Researcher: The target is a DUF4369 domain-containing protein from Bacteroidota, possibly just one domain of it: MKAFLVFVLLLTSGLSYGQKIRFKISNHKDTTVNLVRYFGKGLFYSDTAEMKNGIIEFDGSKQKAGILALFMPDQKMLEFVYNNEEISIEATYPDLMGTTKVKKSEENTVFIEYVRFMNSKLVQANNYRE

The starting design is a 73-residue minibinder: EEEDEEEVEPEGRPNPLDALPEYFEALLEVYEKHGGPADDIAFLRELLKEHKKAKTDLERYEIGKKFLKRFKQ

Folding the sequences together gives this model.
């Protein structure tokens, strides 16, 4: 009886670690933006937020781990990895991927390096045909 | 069936991790044609095998990190 109530009271405060997904996008007016997720061969809407003064926040507790992207009204994207950690990313419109600066998230520092590396390697592979 | 052809956008955008097997296969073709290092060939074939078994994008990303670490100059 009493022990059950004590267990119920232990359930707070520590659950928010690594769940805020924050962007600061320079050089863009206030607008509505989407969060999209990759699944299989498709891309799906997952959440919506307001960009105000370049600042965008999404609730990571609503997301599953995977590859996500900020999706702008003109369909430009900033791709990132979500693995249940806090994320803070800055970029300058319109070249979102090329100007990405990761302020929080070791995983995304590596992910951006990977994306840039693979883009350069895919160009090399396509140029070599025979 | 429940999720049949649901498309959030007109065309799905390539997952940045879906490029891995395409690149691995292209690099293997070059190595086999020109006599690339046997250790690198074996490594890339193992990564392709792992990628085919992967069920999540985070698993595929782990493979991409292995590739980056080995082939980053």
């Amino acid at each position: 009886m009493k022990a059950f109530l004590v267990f119920v009271l232990l359930l707070t405060s520590g659950l928010s670690y690594g769940q805020k997904i924050r962007f600061k996008i320079s050089n863009h007016k206030d607008t509505t933006v989407n969060l999209v997720r990759y699944f299989g061969k498709g891309l799906f809407y997952s959440d919506t937020a307001e960009m105000k003064n370049g600042i965008i926040e999404f609730d990571g507790s609503k997301q599953k781990a995977g590859i996500l992207a900020l999706f702008m009204p003109d369909q430009k994207m900033l791709e990132f990895v979500y693995n249940n950690e806090e994320i803070s990313i800055e970029a300058t419109y319109p070249d979102l991927m090329g100007t990405t600066k990761v302020k929080k998230s070791e995983e995304n520092t590596v992910f951006i390096e990977y994306v840039r590396f693979m883009n350069s390697k895919l160009v090399q592979a396509n140029n070599y045909r025979e | 069936e429940e999720e049949d052809e649901e498309e959030v956008e007109p065309e799905g955008r390539p997952n940045p991790l879906d490029a891995l097997p395409e690149y691995f296969e292209a690099l293997l073709e070059v190595y086999e044609k020109h006599g690339g290092p046997a250790d690198d060939i074996a490594f890339l074939r193992e990564l392709l095998k792992e990628h085919k078994k992967a069920k999540t994008d985070l698993e595929r990303y782990e493979i991409g990190k292995k590739f980056l670490k080995r082939f980053k100059q």

Where do they meet?

Modeller: The binder's first and third helices lie against a helical stretch of the target that includes Glu107, Phe111, Tyr114 and Met118. Its N-terminal loop runs past the target strands bearing Tyr38, Leu43 and Met77. All structures and effects on binding here are computed, not measured.

Researcher: If the binder carries phenylalanine in place of Pro16, does binding get stronger?

Modeller: No, it is predicted to weaken. Pro16, in the binder's first helix, nestles against target Tyr38, Glu79 and Phe111. The variant cannot be placed reliably, so I can only infer that compact, rigid proline fits there better than a large aromatic ring.

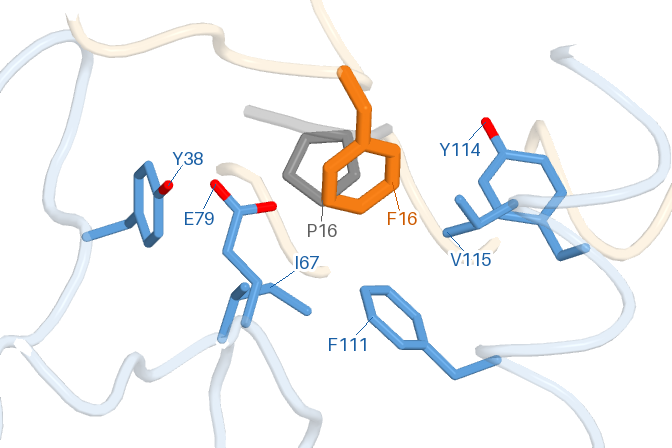
Phenylalanine in place of Pro16, with the old side chain gray, the new one orange and target residues, including Tyr38, Glu79 and Phe111, blue. The close-ups each come from a single predicted structure, whose polar contacts are dashed; the text goes by what most predictions agree on, which may be fewer bonds.

Researcher: Is lysine in place of Glu3 an affinity-maturing swap?

Modeller: No, predicted affinity stays flat. Neither residue holds a steady target contact from this loop position, so reversing the charge probably has little to act on.

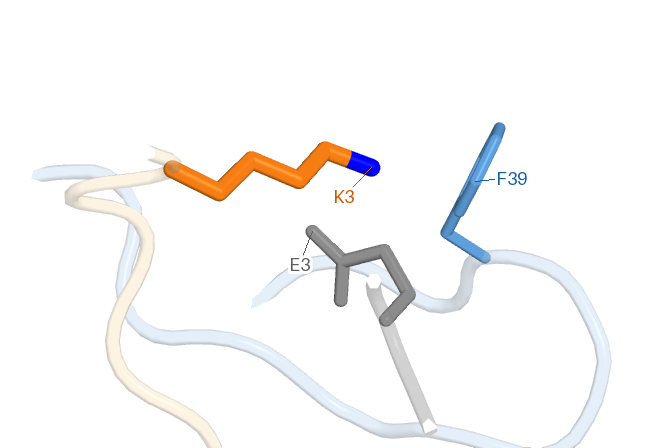
Lysine in place of Glu3, old binder overlaid on the new pose, with target Phe39.

Researcher: What do you expect from leucine in place of Arg13?

Modeller: I expect weaker binding. Arg13, in the binder's loop, rests against target Leu43 and Met77 and hydrogen-bonds to Gln75. Leucine's side chain cannot hydrogen-bond, which may be the cost, though the variant's placement is too uncertain to tell.

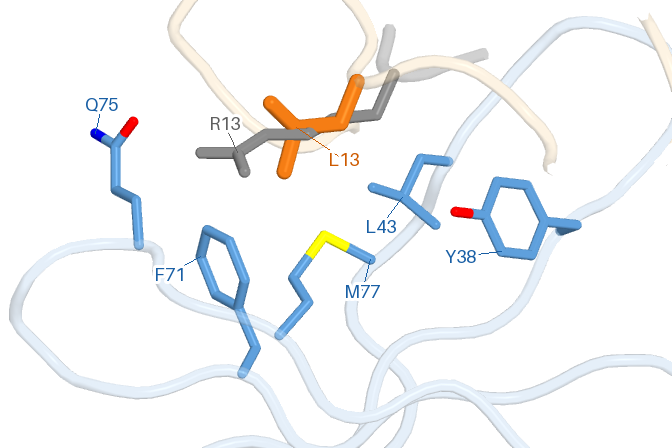
Leucine in place of Arg13, with target Leu43, Gln75 and Met77.

Researcher: Methionine in place of Leu68: better, worse or tie?

Modeller: A predicted tie. From the binder's third helix, both side chains lie against target Glu113, Tyr114 and Phe117, so one medium-sized hydrophobic residue seems to stand in for another. The starting design remains the current lead.

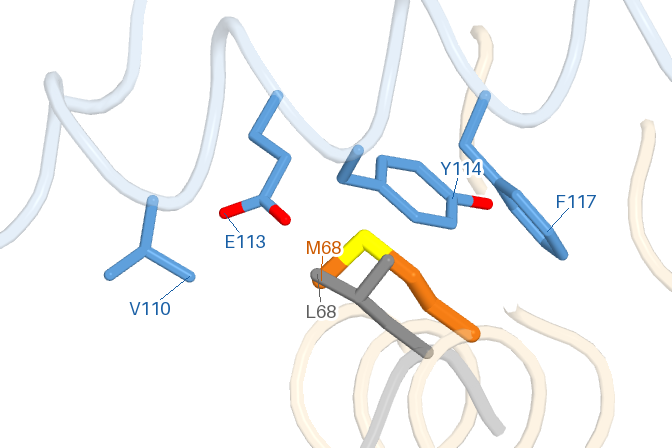
Methionine in place of Leu68, with target Glu113, Tyr114 and Phe117.

Researcher: Is serine in place of Val8 worse for binding than the current lead?

Modeller: No, it is predicted to be better, and it is carried forward. Val8 lies along target Leu43, Phe44 and Tyr45, with a backbone hydrogen bond to Leu43, whereas serine only grazes Tyr45. Binder Pro10 takes over that patch, and binder Arg13 lets go of target Leu43 and Gln75. A small polar residue may free the loop to settle with proline's ring on this hydrophobic surface.

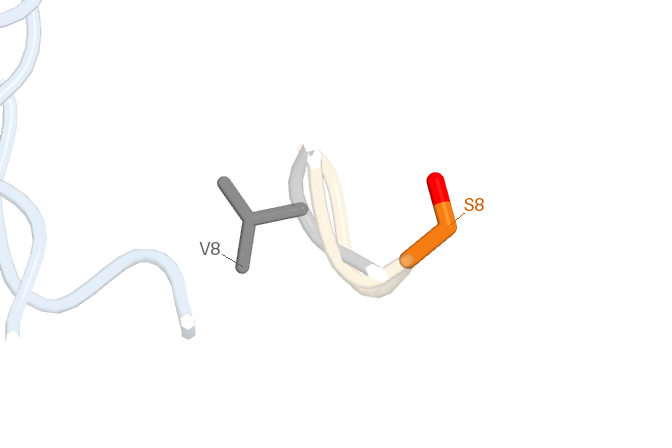
Serine in place of Val8, old binder overlaid on the new pose.

Researcher: How does tyrosine in place of Leu68 affect the thermodynamic favourability of binding?

Modeller: Computed favourability drops sharply, so leucine stays. Tyrosine meets the same target residues, Glu113, Tyr114 and Phe117, so local contacts don't explain it. Elsewhere, binder Tyr61 gains contacts with target Glu107 and Tyr114, while binder Pro16 loses target Glu79, Phe111 and its backbone hydrogen bond to Tyr114. That rearrangement may be the cost.

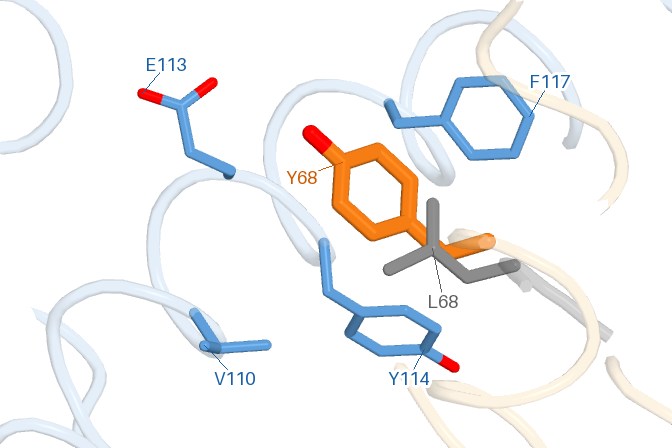
Tyrosine in place of Leu68, with target Glu113, Tyr114 and Phe117.

Researcher: With tryptophan in place of Tyr61, does binding get stronger?

Modeller: Yes, it is predicted to get far stronger, and this becomes the current lead. Tyr61, in the binder's third helix, touches target Phe111 and hydrogen-bonds to the backbone of Glu107 and Phe111. Tryptophan spreads across target Val81, Glu107, Val110, Phe111 and Tyr114, and hydrogen-bonds to Glu107. Its larger ring probably fills this mostly hydrophobic site better while still offering a hydrogen-bond donor. Other contacts shift too: binder Pro16 gains target Val115, for instance, and binder Leu58 loses target Asn83.

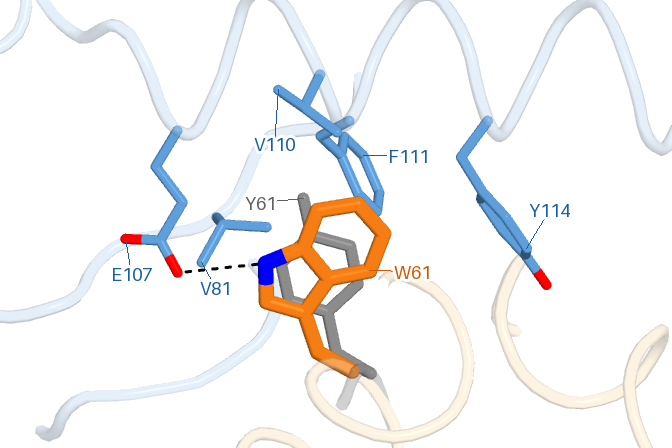
Tryptophan in place of Tyr61, with target Val81, Glu107, Val110, Phe111 and Tyr114.

Researcher: With Trp61 present, does tyrosine in place of Leu68 mature affinity?

Modeller: No, modelled affinity stays flat, and leucine is kept. Tyrosine retains leucine's partners and adds target Val110 and a hydrogen bond to Glu113, but binder Lys72 loses its salt bridge to that glutamate, perhaps cancelling the gain. A swap that is costly alongside Tyr61 is thus tolerated alongside Trp61.

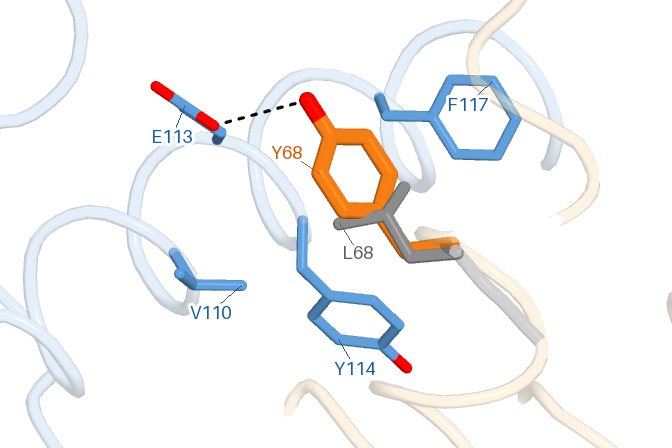
Tyrosine in place of Leu68, with target Val110, Glu113, Tyr114 and Phe117.

Researcher: What should phenylalanine in place of Glu6 do to binding strength?

Modeller: Probably nothing, by the prediction. Neither loop residue settles on the target, so the ring has no lasting partner. Binder Pro16 loses target Val115 at no evident cost.

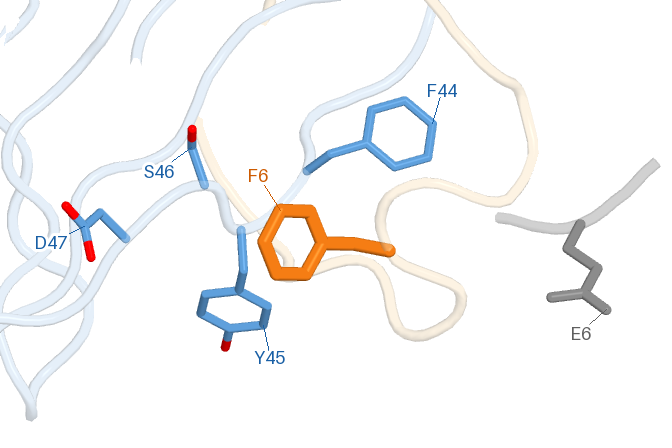
Phenylalanine in place of Glu6, old binder overlaid on the new pose, with target Phe44 and Tyr45.

Researcher: How do you tag isoleucine in place of Glu5: better, worse or tie?

Modeller: A computed tie. Glutamate has no stable partner, and isoleucine only brushes target Lys41 and Gly42, apparently too lightly to matter. Binder Pro16 again loses target Val115.

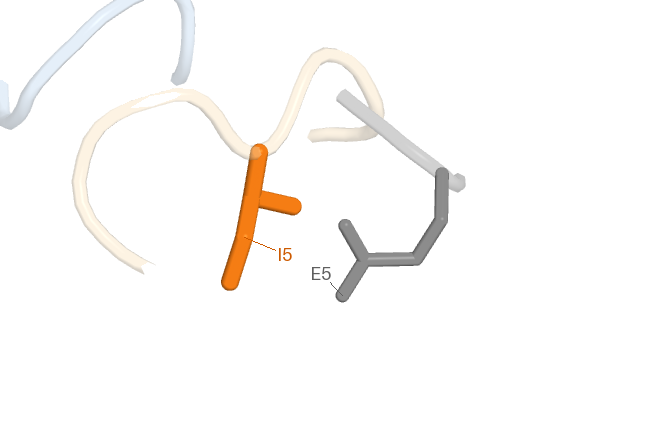
Isoleucine in place of Glu5, old binder overlaid on the new pose.

Researcher: Does the variant with leucine in place of Lys65 bind worse than the current lead?

Modeller: Yes, it is predicted to be worse. Lys65, in the binder's third helix, forms a salt bridge with target Glu107, while uncharged leucine merely skims Val110. Binder Leu68 also loses target Glu113. These losses seem to outweigh any relief from binder Glu62 no longer sitting near the like-charged target Glu107.

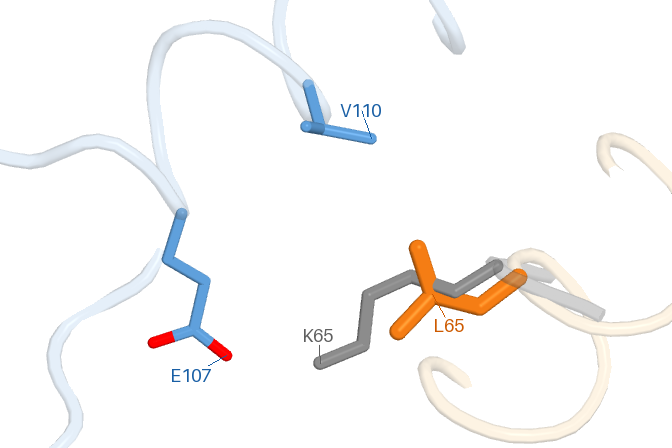
Leucine in place of Lys65, with target Glu107 and Val110.

Researcher: How does aspartate in place of Glu3 affect the favourability of binding?

Modeller: It is predicted to be unaffected. The shorter acid, like the longer, finds no steady partner, and binder Pro16 slips off target Val115 without apparent penalty.

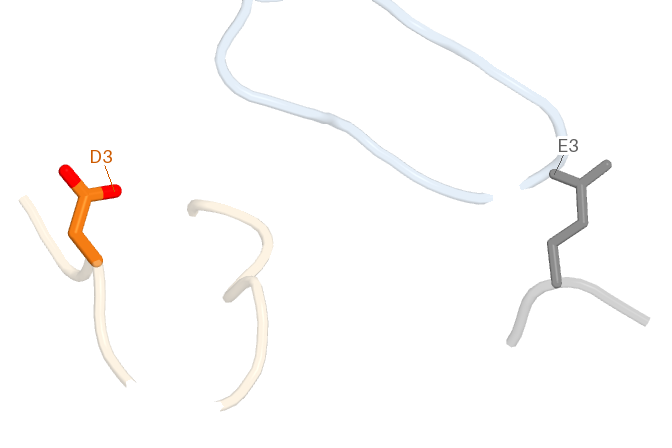
Aspartate in place of Glu3, old binder overlaid on the new pose.

Researcher: Does aspartate in place of Glu29 strengthen binding?

Modeller: No, predicted binding stays about the same. From the binder's first helix, either acid forms a salt bridge with target Arg129, and aspartate also leans against it. Keeping the charge pair probably explains the tie, although the contact with target Val115 goes again.

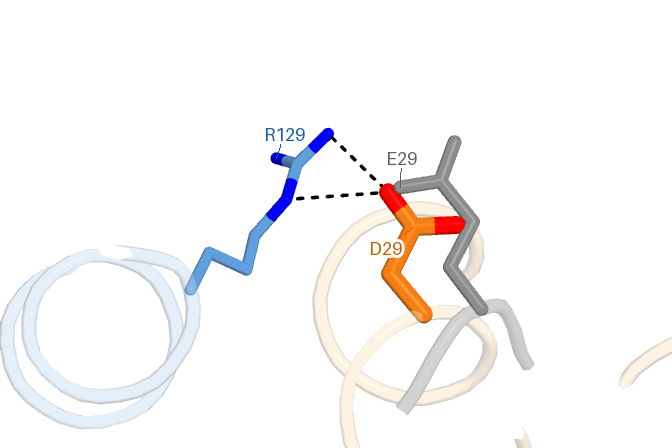
Aspartate in place of Glu29, with target Arg129.

Researcher: Does leucine in place of Glu1 count as affinity-maturing?

Modeller: No, computed affinity is level. At the very tip of the binder, neither residue stays in touch with the target.

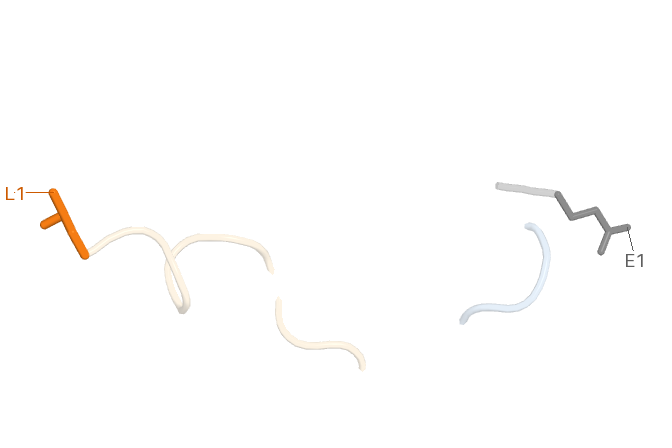
Leucine in place of Glu1, old binder overlaid on the new pose.

Researcher: What effect, if any, do you expect from methionine in place of Ala19?

Modeller: I expect essentially none. Ala19, in the binder's first helix, touches target Met118, and methionine extends to Asn119 and Leu122 as well. The contacts don't explain why that reach earns nothing.

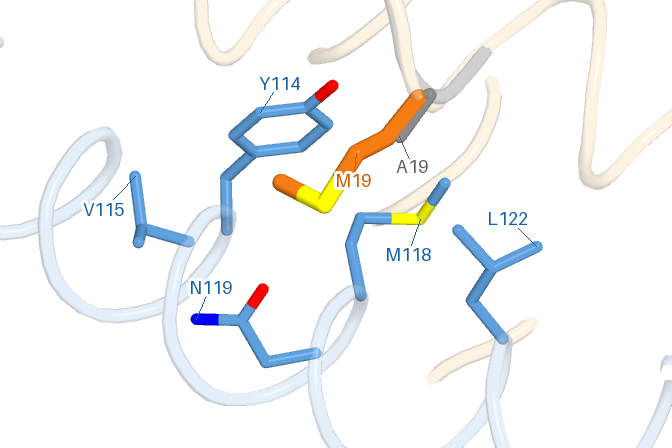
Methionine in place of Ala19, with target Met118, Asn119 and Leu122.

Researcher: This round has leucine in place of Ala26. Better, worse or tie?

Modeller: The prediction is a tie. Both residues meet target Ala125 and Arg129 from the binder's first helix, so the added bulk finds no new partner. Binder Pro16 loses target Val115 here too.

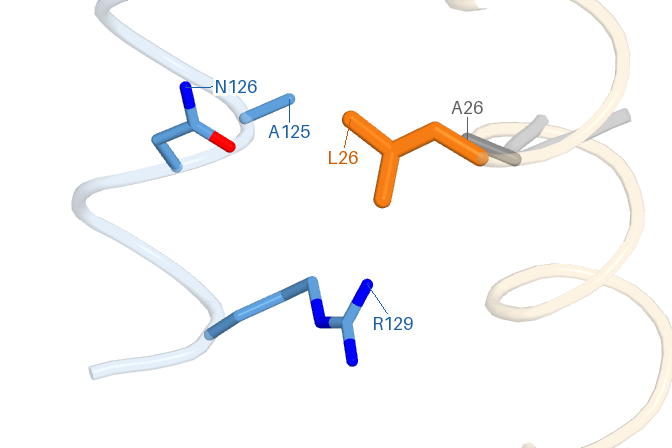
Leucine in place of Ala26, with target Ala125, Asn126 and Arg129.

Researcher: Now that Ser8 and Trp61 are present, is lysine in place of Glu3 worse than the current lead?

Modeller: No, their predicted binding is comparable. The position still has no lasting target contact with either charge, and losing the contact with target Val115 again seems harmless.

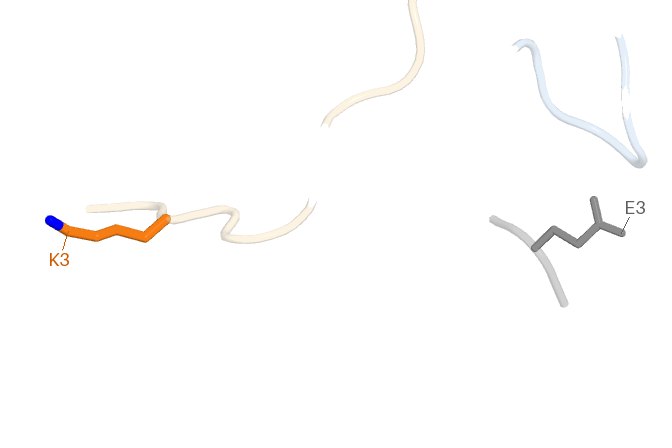
Lysine in place of Glu3, old binder overlaid on the new pose.

Researcher: What does histidine in place of Tyr23 do to the thermodynamics of binding?

Modeller: Modelled favourability is about unchanged. The smaller ring, in the binder's first helix, keeps target Met118 and Lys121 but loses Ala125. Binder Leu20 replaces Ala19 against target Met118, and binder Lys65 gains target Val110, which may compensate.

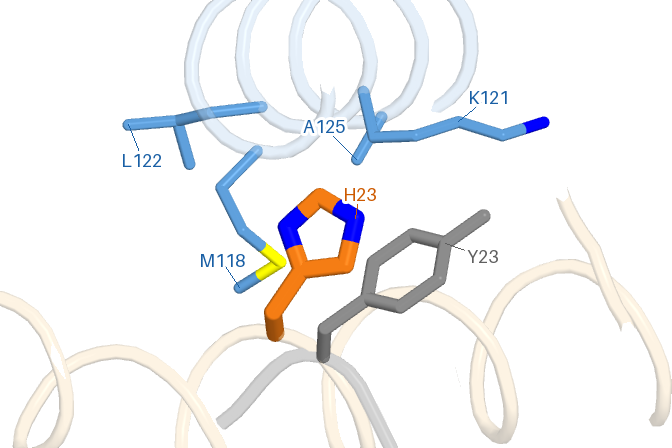
Histidine in place of Tyr23, with target Met118, Lys121 and Ala125.

Researcher: If the binder carries phenylalanine in place of Leu17, does it bind more strongly?

Modeller: No, it is predicted to bind far more weakly. Leu17, in the binder's first helix, sits against target Ile67 and Tyr114. Phenylalanine keeps both and adds Phe111, but its neighbours shift. Binder Arg13 gains target Leu43 and gives up what it holds in the current lead: hydrogen bonds with target Tyr38 and the Met77 backbone, and a salt bridge with Glu79. The bulkier ring probably displaces that polar network.

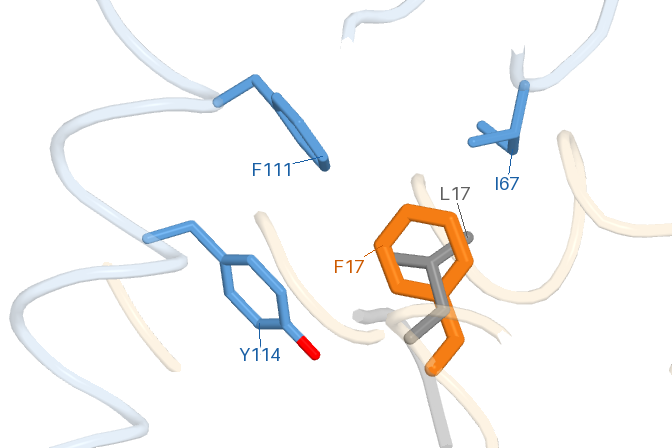
Phenylalanine in place of Leu17, with target Ile67, Phe111 and Tyr114.

Researcher: Which design is best overall?

Modeller: The one with serine in place of Val8 and tryptophan in place of Tyr61. It is predicted to bind far better than the start, with a confidently modelled interface: EEEDEEESEPEGRPNPLDALPEYFEALLEVYEKHGGPADDIAFLRELLKEHKKAKTDLERWEIGKKFLKRFKQ

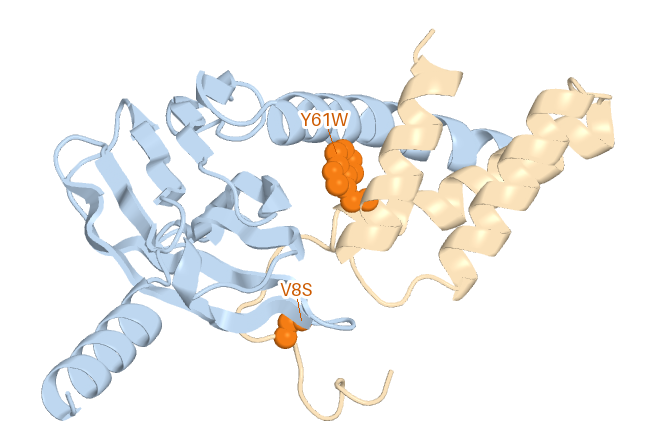
The final complex, target pale blue and binder pale orange, with side chains that differ from the start as orange spheres.

Researcher: What does this target want from a binder?

Modeller: The predictions favour tryptophan at binder position 61, against target Val81, Val110, Phe111 and Tyr114. They favour compact proline at binder position 16 and leucine at 17, with positive side chains at 13 and 65 to pair with target Glu79 and Glu107. In the binder's loop, serine is preferred to valine at 8, with Pro10 covering target Leu43, Phe44 and Tyr45. Leucine suffices at binder position 68, where tolerance for tyrosine depends on the residue at 61.

They argue against phenylalanine at binder positions 16 or 17, and against trading the charge at 13 or 65 for leucine. The swaps at 1, 3, 5, 6, 19, 23, 26 and 29 leave predicted binding about level, so those binder positions look tolerant, and extra bulk or contact alone is no reason to expect a gain.